User: The target is a bacterial heme oxygenase: MTLNSIRRRSVTAIITPETTSPDAVEQRFSARLKASTKRVHDNAEHSTFMEDLMGGKLDTSAYLRLINQYTYIYEALEEISQNLRESGNPLTDPFTLEGLDRTAAIHHDIRALGQTEIDVPLPATIEYVARIKATAQAPERFLAHHYLRYLGDLSGGQAVAALVARHYGIARDALTMYSFPQLPKPKVFKDEYRELLDRAPLSEEQREALIDEAMEGFRINAALFAQLGEQSGRL
The starting nanobody is: QVQLAESGGGLVQPGGSLRLSCSASGGYLLILDMGWYRQAPGKQRELVASISLRSRGKTNYADSVKGRFTISRDNVEKRVYLEMNNLKPEDTAVYYCNAKSVRGEYWGQGTQVTVSS

Modelled complex:
């Protein structure tokens, strides 16, 4: 045992802290995006309309009203996706897969549930479509809506499909908007999607714009669910 | 991890045709380009054809195969095909599938193509 060890303990010297910033650990961009949007995502997911729909307190008509509004949203998103596929854009090319497109599946599901005319768009739907269309020349903002819709469909949307099938007797053949037969297992797909986001050649300004746009997308989704809830709750 | 599996090689007479297939497992979104290289005995490996898995599907061909070979893709199955028509003895080689991804380059085990009378 050395006396140096004992002497160190008896010294009342102030340990000068080397400042280690607790925030110095760099996050992957996909993790930052998820963390930054968590509160607005949770607010949209826990809307009264969605809780009642998933809890069996509504009916097939309420589900139809939801996917009627989705028709406008996915058509807008997928029109931009198609244009980007055709013109080629280095930022979006890894993401704009035809196998993700939902428009045909949503129309199929509406017809399978016995509806022939599409509902008029709600005010939140109009705002959402306008917001999506405004991203046609801003690929980093387009990716925000792409991320929000498709990773949501591959995550929470799977639970929605299972619960509406169970509660309302909706057949799997009428829930095809949540079926992605052309994709690998959802976890593999989502992990690779996040890796593509992490490797995307985005400036910090573009990363901030993507996060801001995703936050707006979640806010508009919450507004949409609130408007759908007003329709369902009227007496 | 990306893994590549080739098929479709074999023995064919001059003027004949073969269709090679290659499938990729893993790296579904991460693979950018796929293609075919070949190596004849005593020669260096050379590009035959490549195709982008990006939106426009841009192709590239070696001069020696233009007009005779056609590369195509199935982005859903992560599969590429090489249609080889009007085969010549000079086309005899081991044909290797190649994939270029954001993580690096991957190769198949090779399939033998032999063009002989």
């Amino acid at each position: 045992m050395t006396l140096n060890s004992i002497r160190r303990r008896s010294v009342t010297a102030i340990i000068t802290p080397e400042t280690t910033s607790p925030d110095a650990v760099e996050q992957r961009f996909s993790a930052r995006l998820k963390a930054s949007t968590k509160r607005v995502h949770d607010n949209a997911e826990h809307s009264t309309f969605m809780e009642d729909l998933m809890g069996g307190k509504l009916d097939t008509s309420a589900y139809l009203r939801l996917i009627n509004q989705y028709t406008y949203i996915y058509e807008a998103l997928e029109e931009i996706s198609q244009n980007l596929r055709e013109s080629g854009n280095p930022l979006t090319d890894p993401f704009t897969l035809e196998g993700l497109d939902r428009t045909a599946a949503i129309h199929h599901d509406i017809r399978a549930l016995g509806q022939t005319e599409i509902d008029v768009p709600l005010p939140a739907t109009i705002e959402y479509v306008a917001r999506i269309k405004a991203t046609a020349q801003a690929p980093e903002r387009f990716l925000a809506h792409h991320y929000l819709r498709y990773l949501g469909d591959l995550s929470g949307g799977q639970a929605v499909a299972a619960l509406v099938a169970r509660h309302y007797g909706i057949a799997r053949d009428a829930l095809t908007m949540y079926s992605f037969p052309q994709l690998p297992k959802p976890k593999v797909f989502k992990d690779e999607y996040r890796e593509l986001l992490d490797r995307a050649p985005l400036s910090e300004e573009q990363r901030e714009a993507l996060i801001d746009e995703a936050m707006e997308g979640f806010r508009i989704n919450a507004a949409l669910f609130a408007q759908l809830g007003e329709q369902s709750g009227r007496l | 991890q990306v893994q590549l599996a080739e098929s479709g090689g074999g023995l064919v007479q001059p003027g004949g045709s073969l269709r090679l297939s290659c499938s990729a497992s893993g790296g579904y979104l991460l693979i950018l380009d796929m293609g075919w290289y070949r190596q004849a005995p005593g020669k260096q490996r050379e590009l035959v054809a490549s195709i982008s898995l990006r939106s426009r599907g841009k192709t590239n061909y070696a001069d020696s195969v233009k007009g005779r070979f056609t590369i195509s893709r199935d982005n859903v199955e992560k599969r590429v095909y090489l249609e080889m028509n009007n085969l010549k003895p000079e086309d005899t080689a081991v044909y290797y599938c190649n994939a270029k991804s954001v993580r690096g380059e991957y190769w198949g085990q090779g399939t033998q193509v032999t063009v002989s009378s």

Reply: All structures and binding outcomes here are computed predictions, not measurements.

User: Numbering each chain sequentially, binder Tyr28 in CDR1 rests on target Pro184 and Val188 and has a backbone hydrogen bond to Glu192. Binder Arg103 in CDR3 forms a salt bridge with target Glu195. Is it true that tyrosine 28 to aspartate with arginine 103 to histidine would leave binding unaffected?

Reply: No, predicted binding drops. The candidate has no reliable pose, so its contacts are unknown. Aspartate may be repelled by target Glu192, and the mostly neutral histidine probably loses the salt bridge.

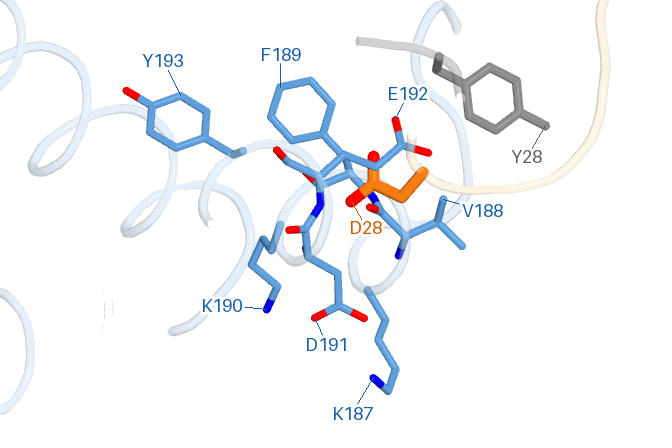
Tyrosine 28 to aspartate, overlaid on the parent pose, with the old side chain gray, the new one orange, and target residues including Val188 and Glu192 blue. Each close-up shows one of several predicted models, with close polar atoms joined by dashes; the text counts only contacts that most of the models share.

User: Binder Leu29 nestles among target Leu97, Phe189, Glu192, Tyr193 and Leu196. Binder Ser55 in CDR2 touches target Arg85 and hydrogen-bonds to Asp93. What does leucine 29 to glutamine with serine 55 to tyrosine do to affinity?

Reply: It reduces predicted affinity, and the pose becomes uncertain. Burying a polar amide in a largely hydrophobic pocket could be costly, but the two mutations' effects cannot be separated.

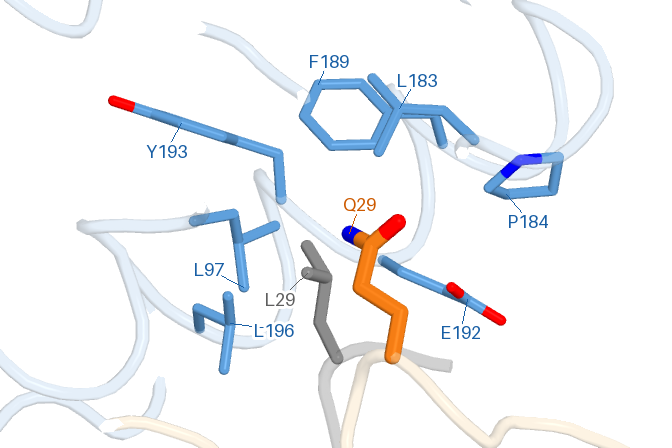
Leucine 29 to glutamine, with target Leu97, Phe189, Tyr193 and Leu196.

User: Binder Gly27 grazes target Glu192, while binder Val102 lies against target Arg199 and makes a backbone hydrogen bond to it. Is glycine 27 to tryptophan with valine 102 to tryptophan a neutral change?

Reply: No, it is predicted to be detrimental. No clear binding mode emerges, perhaps because one or both bulky rings crowd the interface.

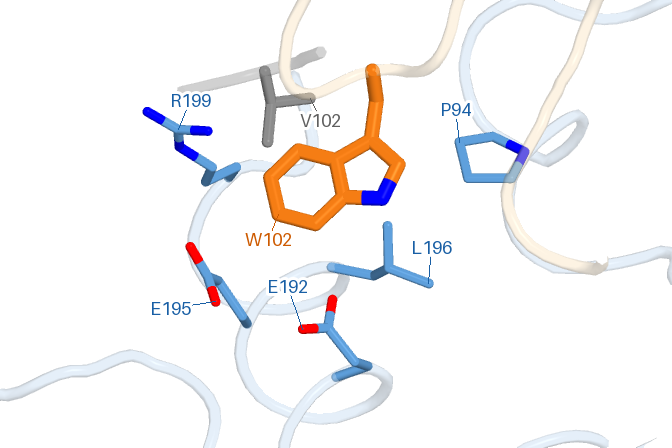
Valine 102 to tryptophan, with target Glu195, Leu196 and Arg199.

User: Binder Leu30 lies along a target helix at Glu192, Glu195 and Leu196. Indicate whether leucine 30 to tyrosine, with valine 102 to tyrosine beside target Arg199, raises, lowers or preserves binding.

Reply: It lowers computed binding, leaving no trustworthy contacts to inspect. This helix face may suit compact aliphatic side chains better than aromatic rings.

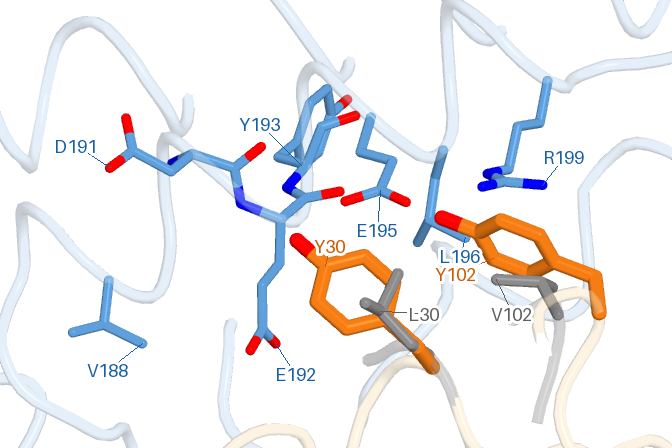
Leucine 30 to tyrosine and valine 102 to tyrosine, overlaid on the parent pose near target Glu195, Leu196 and Arg199.

User: Does leucine 30 to lysine alone, beside those target glutamates, make a better binder?

Reply: No, a worse one is predicted, with no settled pose. Despite the nearby negative charges, leucine's value probably lies in nonpolar packing against target Leu196 and the glutamates' carbon chains.

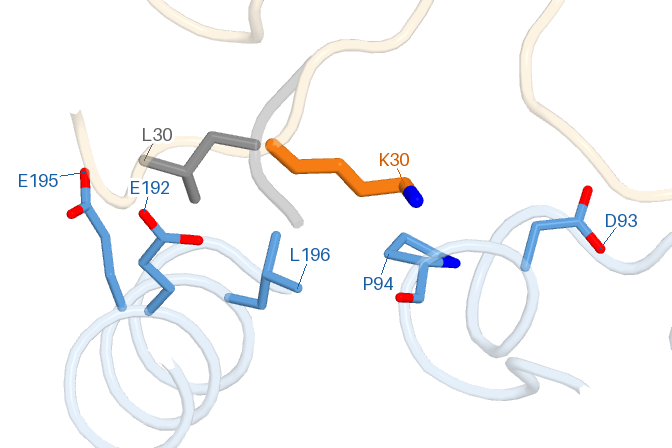
Leucine 30 to lysine, overlaid on the parent pose near target Glu192, Glu195 and Leu196.

User: Binder Leu32 has no consistent target contact, and binder Arg103 pairs with target Glu195. Would ordering leucine 32 to isoleucine with arginine 103 to serine give me a better binder?

Reply: No, it is expected to be worse, and its placement is unresolved. Serine cannot form the salt bridge, a plausible cause, although isoleucine could also disturb CDR1.

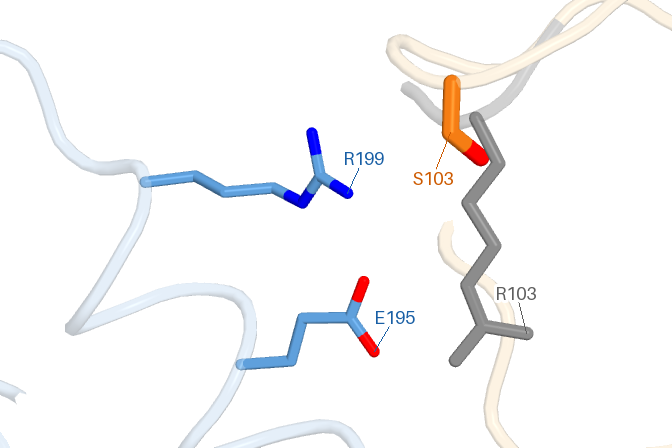
Arginine 103 to serine, overlaid on the parent pose near target Glu195 and Arg199.

User: Is it true that leucine 30 to asparagine with valine 102 to aspartate, replacing side chains that touch target Leu196 and Arg199 respectively, would leave binding unaffected?

Reply: No, modelled binding drops. Without a dependable pose, nothing shows the aspartate pairing with target Arg199. Both mutations likely sacrifice nonpolar packing.

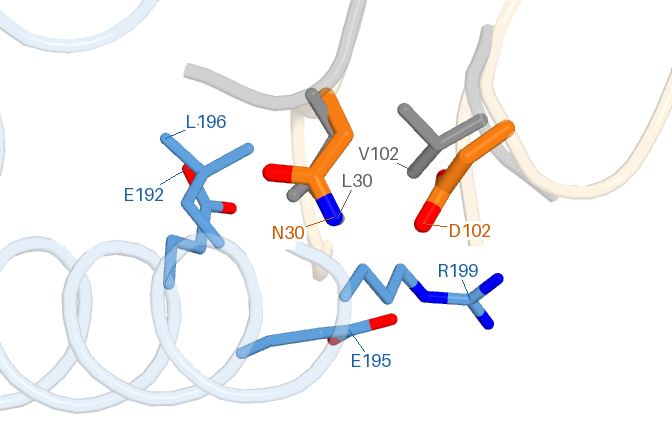
Leucine 30 to asparagine and valine 102 to aspartate, overlaid on the parent pose near target Leu196 and Arg199.

User: Binder Leu29 occupies the pocket by target Phe189, and binder Arg56 only brushes target Arg85, Glu86 and Ser87. What does leucine 29 to isoleucine with arginine 56 to lysine do to affinity?

Reply: It reduces predicted affinity, though both mutations are conservative. No firm contacts are available to explain this. The pocket may need leucine's shape, but the lysine could also contribute.

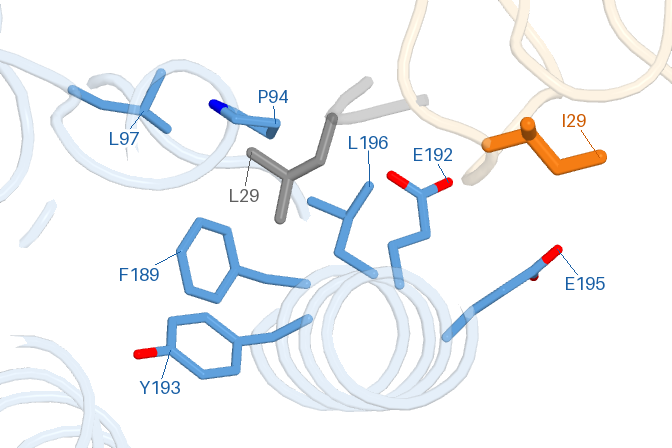
Leucine 29 to isoleucine, overlaid on the parent pose near target Leu97, Phe189 and Tyr193.

User: Binder Arg54 in CDR2 leans on target Asp93 and Pro94. Is arginine 54 to phenylalanine neutral for binding?

Reply: No, it is computed to be detrimental, and the nanobody cannot be placed reliably. A flexible, positive side chain probably suits the surroundings of target Asp93 better than a rigid ring.

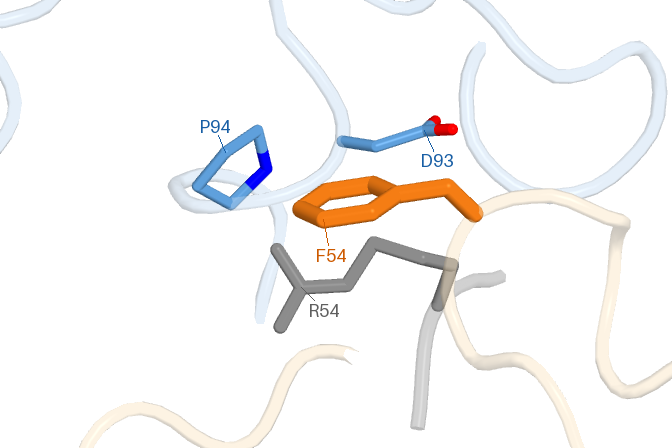
Arginine 54 to phenylalanine, overlaid on the parent pose near target Asp93 and Pro94.

User: Indicate whether glycine 27 to serine, at the edge of target Glu192, with arginine 54 to tyrosine, against target Asp93 and Pro94, raises, lowers or preserves binding.

Reply: It lowers predicted binding and yields no convincing pose. As with phenylalanine, losing the arginine may be the cost, though the serine's effect is not isolated.

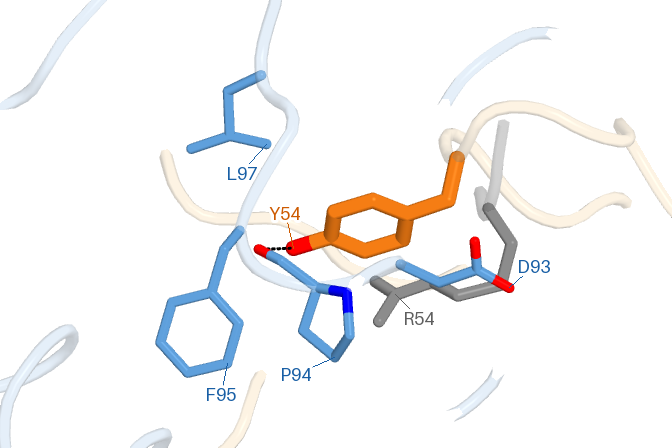
Arginine 54 to tyrosine, with target Asp93, Pro94 and Leu97.

User: Binder Arg103 pairs with target Glu195 but also sits near the like charge of target Arg199. Does arginine 103 to tyrosine make a better binder?

Reply: No, the prediction is a worse one, with uncertain geometry. The salt bridge apparently outweighs the repulsion, consistent with the candidates carrying histidine or serine here.

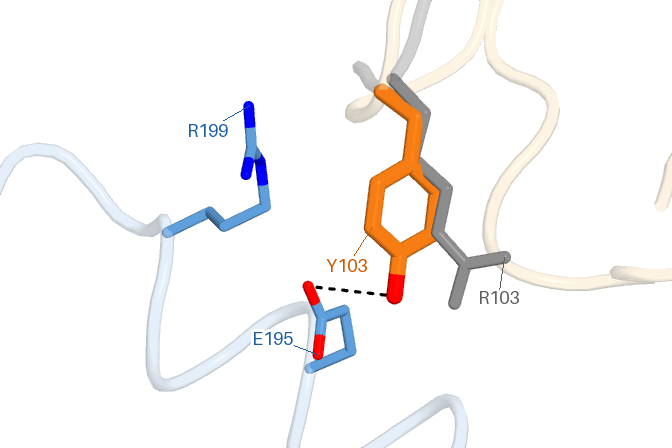
Arginine 103 to tyrosine, with target Glu195 and Arg199.

User: Binder Ser55 touches target Arg85 and hydrogen-bonds to Asp93. Would ordering serine 55 to glycine give me a better binder than I have now?

Reply: Yes, a better binder is predicted, and this candidate becomes the parent sequence. Glycine loses the hydrogen bond and only skims target Arg85, but binder Leu29 gains contact with target Pro184, and binder Arg54 with target Leu97. Removing serine's tether may let the loop settle more favorably.

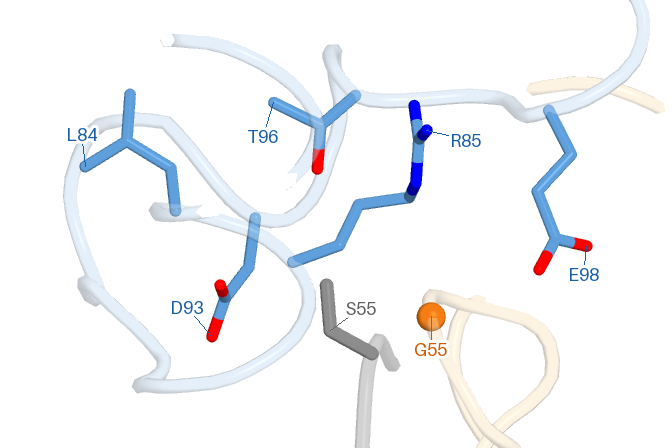
Serine 55 to glycine, with target Arg85, Asp93 and Thr96.

User: In this parent sequence, binder Tyr28 touches target Pro184 and keeps its backbone bond to Glu192, while binder Arg56 rests on target Glu86. Is it true that tyrosine 28 to tryptophan with arginine 56 to tyrosine would leave binding unaffected?

Reply: No, predicted binding rises, and both mutations join the parent sequence. Binder Tyr56 contacts target Glu98 as well as Glu86. Binder Trp28 merely grazes target Glu192, and binder Leu29 loses target Pro184. The broader CDR2 contact may explain the gain, but neither mutation is tested alone.

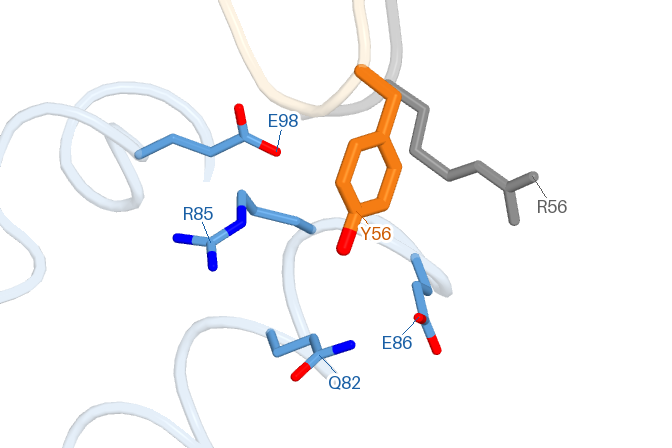
Arginine 56 to tyrosine, with target Arg85, Glu86 and Glu98.

User: Binder Gly55 now lightly touches target Arg85, Thr96 and Glu98, and binder Tyr56 lies on target Glu86 and Glu98. What does glycine 55 to tyrosine with tyrosine 56 to phenylalanine do to affinity?

Reply: It raises predicted affinity greatly, and both mutations are kept. Binder Tyr55 fits among target Ser81, Gln82, Arg85, Thr96, Glu98 and Asp101, hydrogen-bonding to Asp101 and, backbone to backbone, to Thr96. Binder Phe56 covers target Gln82, Arg85 and Glu86, with a backbone hydrogen bond to Glu98.

Binder Ser52 and Asn75 gain hydrogen bonds to target Arg85 and Gln182 respectively, and binder Arg54 trades target Asp93 for Thr96. Together the rings probably seat CDR2 between a target helix and loop. Tyrosine 55 also appears in the poorer candidate with glutamine 29, suggesting that the glutamine is at fault there or that tyrosine needs its present neighbors.

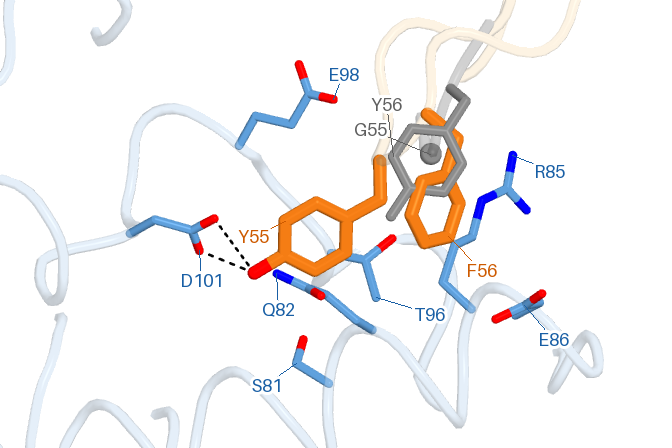
Glycine 55 to tyrosine and tyrosine 56 to phenylalanine, with target Gln82, Arg85, Thr96, Glu98 and Asp101.

User: Which design is best overall?

Reply: This last candidate: QVQLAESGGGLVQPGGSLRLSCSASGGWLLILDMGWYRQAPGKQRELVASISLRYFGKTNYADSVKGRFTISRDNVEKRVYLEMNNLKPEDTAVYYCNAKSVRGEYWGQGTQVTVSS

It differs from the start by tyrosine 28 to tryptophan, serine 55 to tyrosine and arginine 56 to phenylalanine. It is predicted to bind far better, with a confidently modelled interface.

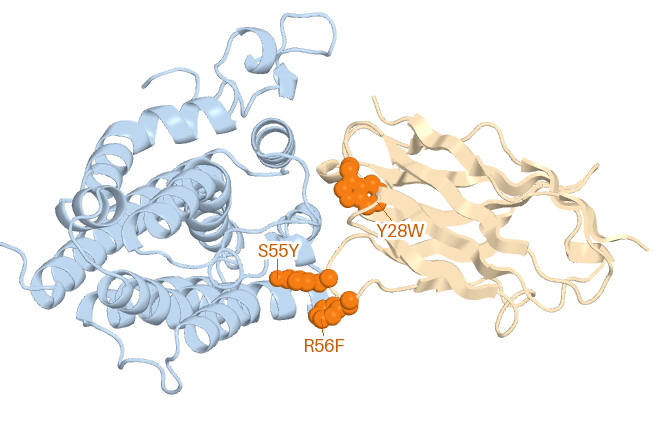
The final complex, with the target pale blue, the binder pale orange and side chains that differ from the start as orange spheres.

User: What does this target want from a binder?

Reply: The predictions favor leucine at binder position 29, in the pocket of target Leu97, Phe189, Tyr193 and Leu196, with aliphatic side chains at binder positions 30 and 102 along the adjoining helix face. They favor arginine at 103 for target Glu195 and at 54 near target Pro94, while framework Arg73 adds a salt bridge to target Glu98. The largest predicted gain comes with binder Tyr55 and Phe56 together, combining aromatic packing around target Arg85 with a hydrogen bond to Asp101.

They disfavor lysine at binder position 30, phenylalanine at 54 and tyrosine at 103. Replacing binder Leu29, or putting aromatics or aspartate at 102, also looks unfavorable, though that evidence comes only from paired mutations.